User: The target is the sugar 3,4-ketoisomerase QdtA cupin domain-containing protein from unclassified Nonlabens.

Target sequence, possibly a single domain: MIKPRLINGGIARDHRGSITFNNDLDLTAVKRMYCVHNENTDLRRGWQGHRIEQRWFTAIQGSFKVDLVHLDSFDVKMDYHSSFVLTGDISQTLWIPAGYVSCIKANTLENKLLIFADYKMGEIEDEYRFDLGHFNLF

Starting nanobody, numbered sequentially along the chain: EVKLVESGGGLVQPGGSLRLSCAASGSTISFIWMGWYRQTPGKQRDLVADISDKGFALYGDSVKGRFTISRDNTKNTVYLQMNSLKPEDTAVYYCYGITRDRSRYWGQGTQVTVSS

Backbone model:
């Protein structure tokens, strides 16, 4: 089972401000980008994910809790749930392999989550969506 | 060329049952997942169910408990037993398969109509 992981980068600072960078992040497969803003900290976006598409999540403002469920592991009740906190204060990208669905919750009112994906909008029909209660985690 | 062919659709009364079948032909391609999406006019395709080559089944919220997916790997065939059918189950049902190299294949669809 391929597991999600954090890819760590850095921040360079001087009198002009800062450059947030992630030199270990390989963007070769990326074909799509979008940004999520949650209006409040009570809102959950999910469950949504893919069997084919991969995603990369980077908090560029504020903080997010990201819950992940591995679809095949849920059926056999084996270590299927992971949780991550992403913050714009550090350079981290969460790589989400194929086979996971995500639930996104902002921890701060000012928030932006940058998302990359390896398929263009509409290129494939690979959408997996479930009600928030489906996996009995909330 | 791989072809997925659905069968078993039709008209049924509310509370009734149907069994859909989808067979893959034309090659020795192995599907990691096979399953079903459905589409009503003007809407995106919604997941009904899929099943892995190891028997892991995943169901959409609206059909969980009423539908049962199964597959026969030796025949490259997936089945959908649909029980307790409701008018909201009326849709074109599309079979699909996903290979190890992340290619997705679609059938042409079969109409299911639940009406009195």
């Amino acid at each position: 089972m391929i597991k999600p992981r954090l890819i760590n980068g850095g921040i360079a600072r001087d009198h002009r401000g800062s450059i947030t960078f992630n030199n270990d992040l390989d963007l070769t497969a990326v074909k799509r980008m979008y940004c999520v803003h949650n209006e409040n900290t009570d809102l959950r976006r999910g469950w949504q994910g893919h069997r084919i598409e991969q995603r990369w999540f980077t908090a560029i403002q504020g903080s997010f809790k990201v819950d992940l469920v591995h679809l095949d592991s849920f059926d056999v009740k084996m270590d299927y749930h992971s949780s991550f906190v992403l913050t714009g204060d550090i350079s981290q990208t969460l790589w989400i392999p194929a086979g996971y669905v995500s639930c996104i919750k902002a921890n701060t009112l000012e928030n932006k989550l940058l998302i990359f994906a390896d398929y263009k909008m509409g290129e494939i029909e690979d959408e997996y969506r479930f009600d928030l209660g489906h996996f009995n985690l909330f | 060329e791989v072809k997925l062919v659905e069968s078993g659709g039709g008209l049924v009364q509310p509370g009734g049952s149907l069994r859909l079948s989808c067979a893959a032909s034309g090659s020795t391609i192995s599907f990691i997942w096979m399953g079903w999406y459905r589409q009503t006019p003007g809407k995106q395709r919604d997941l009904v169910a899929d099943i892995s080559d190891k028997g892991f089944a995943l169901y959409g919220d609206s059909v969980k408990g009423r539908f049962t997916i199964s597959r026969d790997n030796t025949k490259n065939t997936v089945y959908l037993q649909m029980n307790s059918l409701k008018p909201e189950d009326t849709a074109v049902y599309y079979c699909y398969g996903i290979t190890r190299d992340r290619s997705r294949y679609w059938g042409q669809g079969t109409q299911v109509t639940v009406s009195s």

Model: All structures and binding effects here are computational predictions, with no experimental measurements behind them.

User: What does T28D/W33Y/F56K/R104Y do to the nanobody?

Model: This variant ranks better than the start and becomes the template. In the binder's CDR1, Y33 keeps tryptophan's packing against target R51 and D72 and its hydrogen bond to D72, and adds one to R51. In CDR2, K56 still touches target D72 and D75 and now reaches V76; its positive charge plausibly suits this acidic patch.

In CDR3, Y104 trades arginine's salt bridge with target D126 for packing and a hydrogen bond. It loses the bond to the target's E125 backbone but keeps the one to Y128. Binder I98 loses touch with target I52, and position 28 makes no lasting contact either way. No single mutation can take the credit.

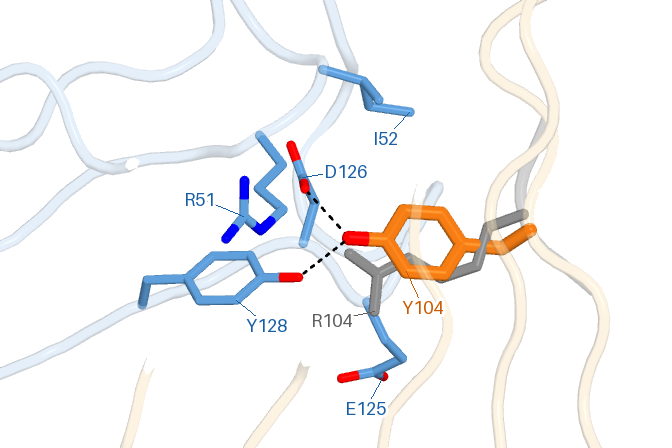
R104Y is shown with the old side chain gray, the new one orange, and target R51, I52, E125, D126 and Y128 blue. Only one of the repeated predictions is pictured each time, with dashes for its possible hydrogen bonds; the description keeps to bonds found in a majority of the models.

User: How about L58Y/R102Y?

Model: It scores far below the template. Binder L58, in CDR2, rests against hydrophobic target residues L71, Y128 and F130, while R102, in CDR3, touches target I52 and hydrogen-bonds to its backbone. The variant cannot be placed reliably, so its contacts are unknown. Tyrosine may crowd the leucine's site or fail to reproduce arginine's backbone bond.

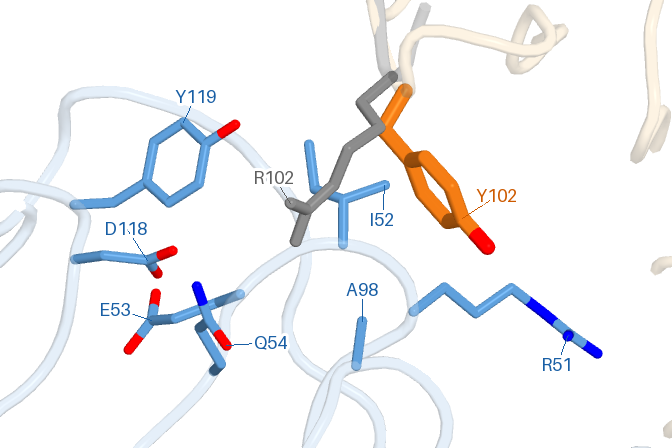
R102Y is overlaid on the template's pose, near target R51, I52 and D118.

User: What happens with Y33E/Y59Q?

Model: The modelled interface deteriorates sharply, leaving no dependable binding geometry. Glutamate removes the binder ring lying against target R51 and D72, and although it could attract R51, it might repel D72. Binder Y59 only grazes target F130 and H134, which makes position 33 the likelier cause, though neither mutation is isolated.

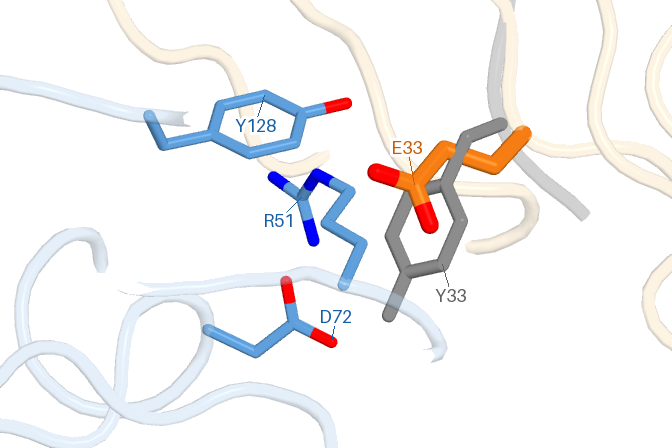
Y33E is superimposed on the template's pose, with target R51, D72 and Y128.

User: And A57N/S103T?

Model: The modelled interaction gets stronger, and both mutations enter the template. Binder residue 57, in CDR2, hydrogen-bonds to target D75 through its backbone before and after, while residue 103, in CDR3, has no persistent contact. Binder D50 loses its hydrogen bond to target Y128, and binder K56 its packing with target V76. These contacts do not explain the gain.

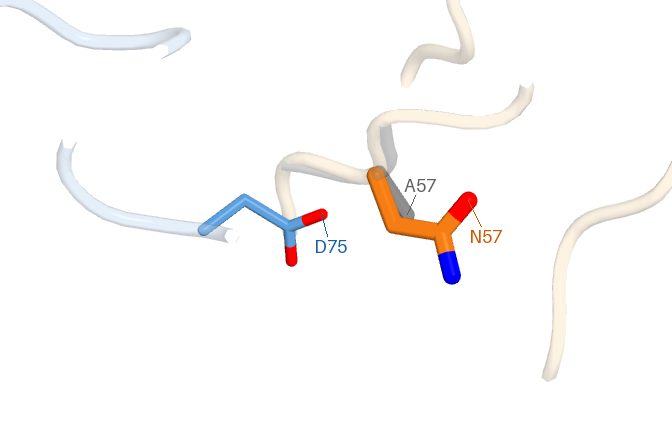
A57N is shown beside target D75.

User: How does Y33E/D50Y compare?

Model: It ranks far worse than the updated template. Binder D50, in CDR2, forms a salt bridge with target R51, which binder Y33 also holds. Replacing both removes that arrangement, and no convincing pose emerges. A negative charge at position 33 apparently cannot make up for those losses.

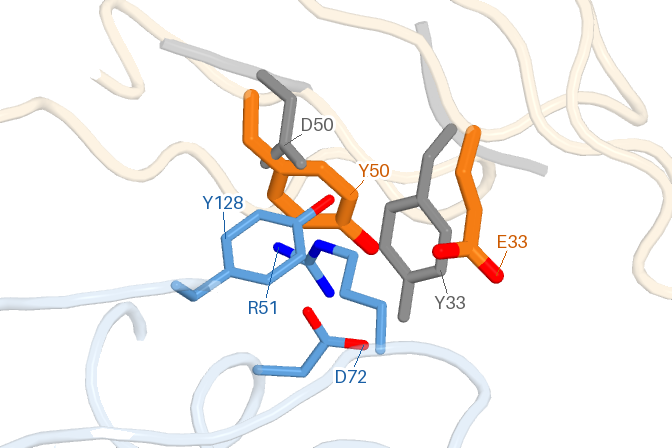
Y33E/D50Y is laid over the template's pose, with target R51, D72 and Y128.

User: What about D50G/L58P/R102K/Y104S?

Model: The modelled interaction gets much weaker, and the nanobody's placement is uncertain. Glycine cannot form the salt bridge to target R51, and serine lacks the ring that lies against target I52 and D126. Proline may distort the binder backbone beside the hydrophobic patch, while lysine keeps position 102's charge but changes its hydrogen-bonding geometry. Any of these could contribute.

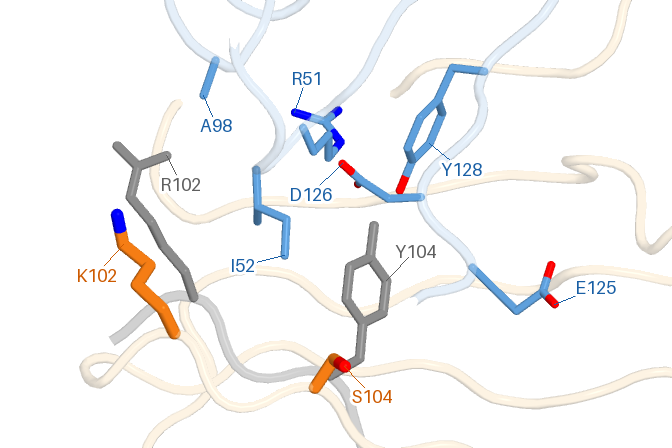
Y104S/R102K is overlaid on the template's pose, near target I52, E125, D126 and Y128.

User: What does L58F/Y104Q give?

Model: This variant scores far below the template, with no trustworthy pose. Phenylalanine remains hydrophobic, but may fit target L71, Y128 and F130 less well than the smaller leucine. Glutamine could still form hydrogen bonds, yet offers no aromatic face to target I52.

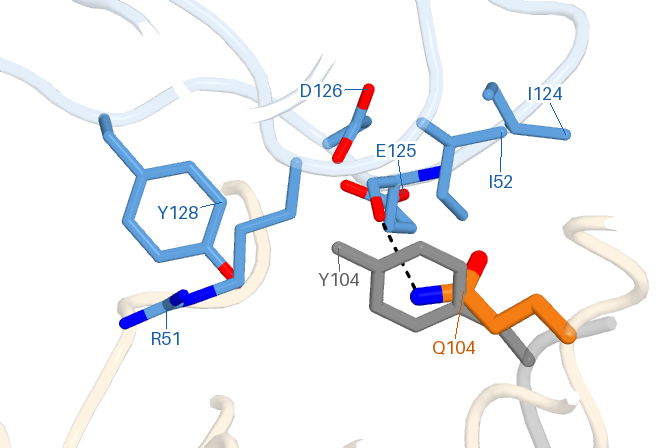
Y104Q is shown among target I52, E125, D126 and Y128.

User: And Y33F/D50L/Y96F/R102L?

Model: It ranks far worse, and its docking is unresolved. Every mutation removes a polar group that the template uses: Y33's hydroxyl at target R51 and D72, D50's carboxylate at target R51, the hydroxyl of CDR3's Y96 at target Y128, and R102's guanidinium near target I52. Hydrophobic bulk seems unable to replace this network.

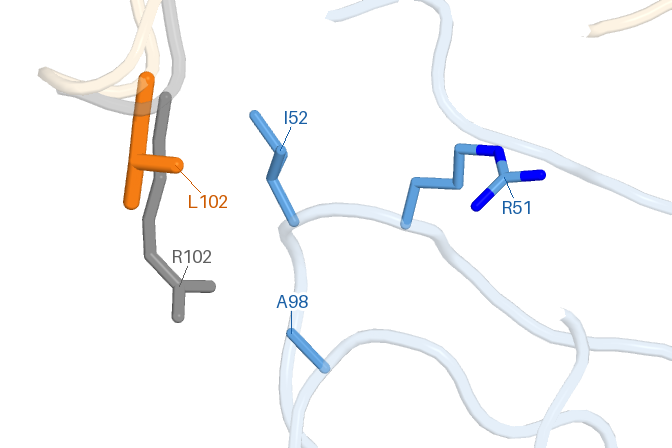
R102L is superimposed on the template's pose, with target R51, I52 and A98.

User: How does Y33W/Y96P/Y104K fare?

Model: The modelled interface deteriorates greatly, and new contacts cannot be assigned. Binder Y96 and Y104 both hydrogen-bond to target Y128, and both are replaced; proline may also bend the base of CDR3. Tryptophan at position 33 is accommodated in the starting design, so suspicion falls more on the other two mutations.

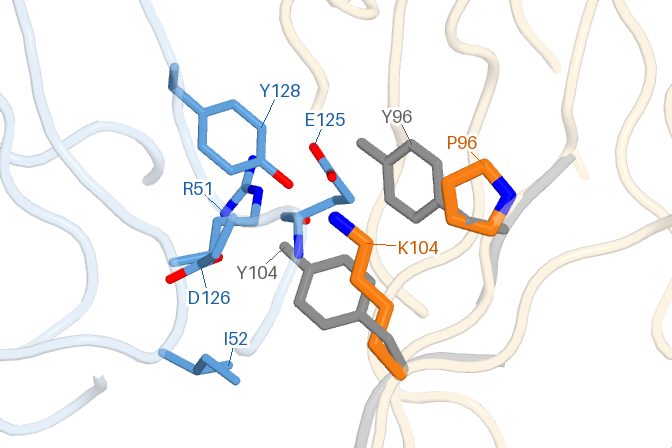
Y104K/Y96P is laid over the template's pose, near target I52, E125, D126 and Y128.

User: What comes of D50W/G55T/L58M/Y59E?

Model: The modelled interaction becomes far weaker, with no settled orientation. All four mutations lie in CDR2. Tryptophan puts a large neutral ring where aspartate pairs with target R51, and methionine brings a more flexible chain to the hydrophobic patch. Binder G55 only brushes target D75, and binder Y59 is similarly peripheral, so positions 50 and 58 seem likelier causes.

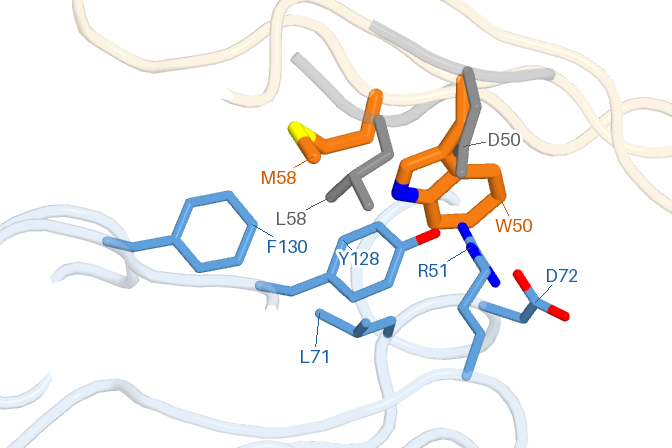
L58M/D50W is overlaid on the template's pose, with target R51, L71, D72, Y128 and F130.

User: What about Y33W/R102M/Y104K?

Model: It scores far below the template and has no reliable pose. Binder R102 and Y104 both touch target I52, so that site changes twice, while position 33 loses its hydroxyl near target R51. Lysine might seem suited to target E125 and D126, but its charge appears insufficient in this combination.

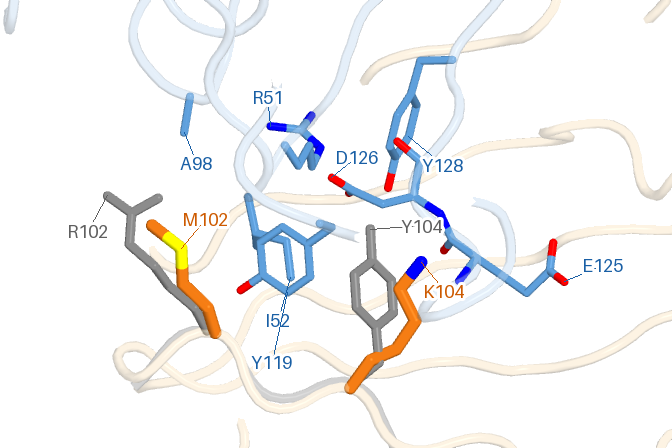
Y104K/R102M is superimposed on the template's pose, near target I52, E125, D126 and Y128.

User: And Y33M/L58I?

Model: This pair ranks far worse, leaving the binding mode undefined. Methionine lacks the ring and hydroxyl that binder Y33 presents to target R51 and D72. Isoleucine matches leucine's size but branches nearer the backbone, which could alter the fit against target L71, Y128 and F130. Their effects cannot be separated.

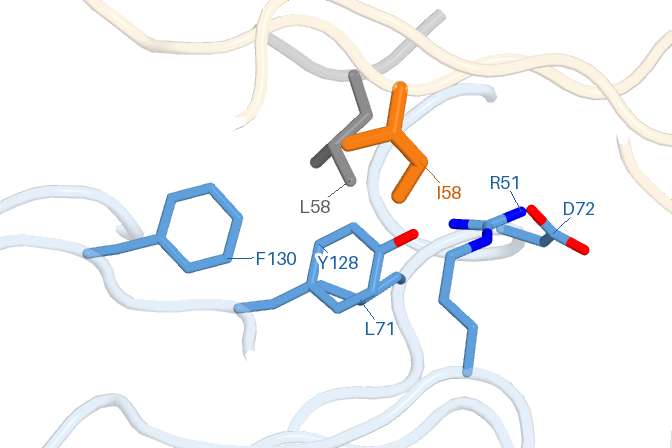
L58I is shown with target R51, L71, D72, Y128 and F130.

User: What does S30R/N57A/R100K do?

Model: The modelled interface improves, making this the template. Binder positions 30, in CDR1, and 100, in CDR3, have no lasting target contact before or after. Position 57 returns to alanine and loses its backbone bond to target D75, while neighbouring K56 gains a hydrogen bond to the target's F74 backbone and again touches V76. A small CDR2 rearrangement may help, though indirect effects of the other mutations remain possible.

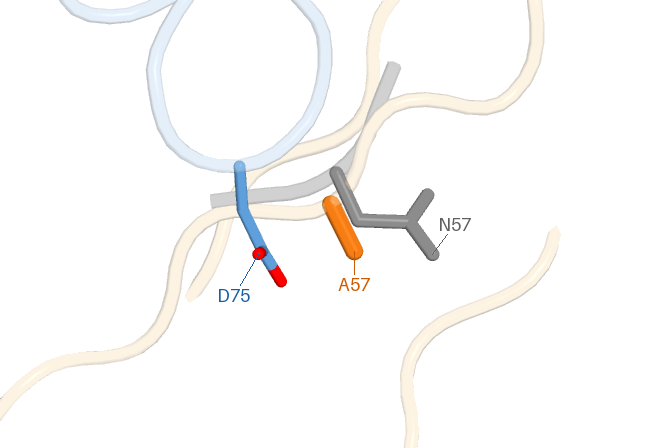
N57A is shown beside target D75.

User: How about Y59I/Y104N?

Model: It ranks worse, so the template stays. Binder N104 still touches target I52 and bonds to the E125 backbone, but loses tyrosine's packing against D126 and its hydrogen bonds to D126 and Y128. Binder D50 regains its bond to target Y128, and binder I98 its contact with target I52, apparently without compensating. Position 59 remains marginal, suggesting that the loss comes mainly from position 104.

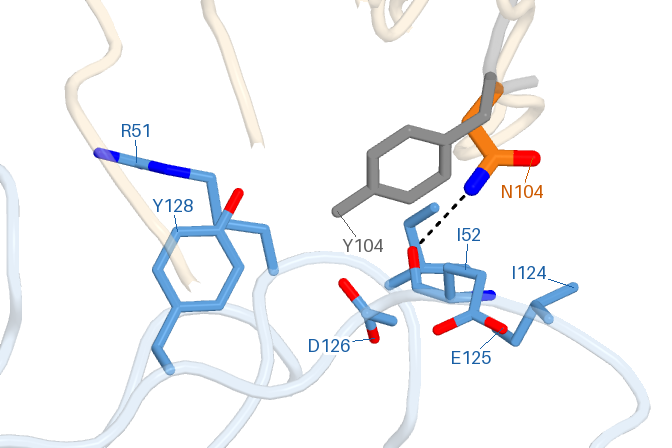
Y104N is shown among target I52, E125, D126 and Y128.

User: What happens with Y33D/R102Y?

Model: The modelled interaction gets much weaker, and no clear pose is found. Aspartate replaces binder Y33's ring with a short acid that may repel target D72. Binder R102 now only packs against target I52, and a rigid tyrosine may not fit the same way.

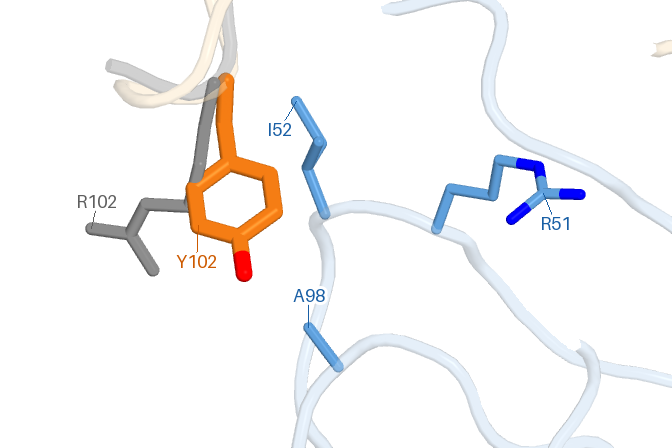
R102Y is laid over the template's pose, with target R51, I52 and A98.

User: Which design is best overall?

Model: The template reached with S30R/N57A/R100K, which ranks far better than the start and has a confidently predicted interface. Its net mutations are T28D/S30R/W33Y/F56K/R100K/S103T/R104Y.

Its sequence is: EVKLVESGGGLVQPGGSLRLSCAASGSDIRFIYMGWYRQTPGKQRDLVADISDKGKALYGDSVKGRFTISRDNTKNTVYLQMNSLKPEDTAVYYCYGITKDRTYYWGQGTQVTVSS

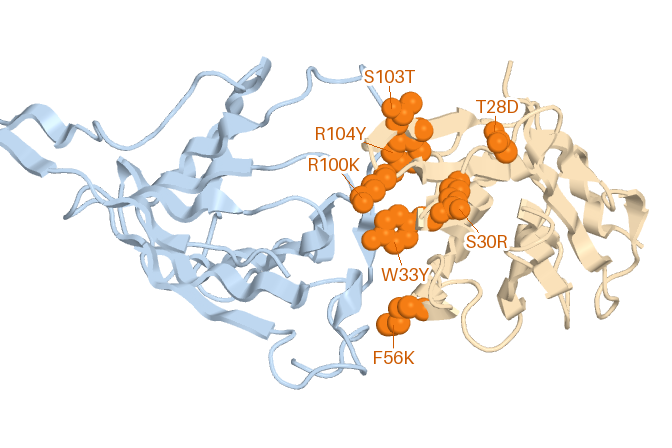
The whole final complex shows the target pale blue, the binder pale orange, and side chains differing from the start as orange spheres.

User: What does this target want from a binder?

Model: The predictions favor tyrosines that both pack and hydrogen-bond: binder Y33 at target R51 and D72, and binder Y104 at target I52, D126 and Y128. They also favor keeping an acid at 50 for target R51, leucine at 58 for the hydrophobic patch, tyrosine at 96 for target Y128, arginine at 102 beside target I52, and lysine at 56 by the target's F74 loop.

The binder's framework contributes too, though these positions are never varied: R45 forms a salt bridge with target E125, L47 lies against target Y128 and F130, and D61 hydrogen-bonds to the target's D131 backbone and H134.

The predictions disfavor variants with acids at 33, non-aromatic replacements for Y104, or substitutions at 50, 58, 96 or 102. Those mutations always come with others, so each individual preference remains an inference.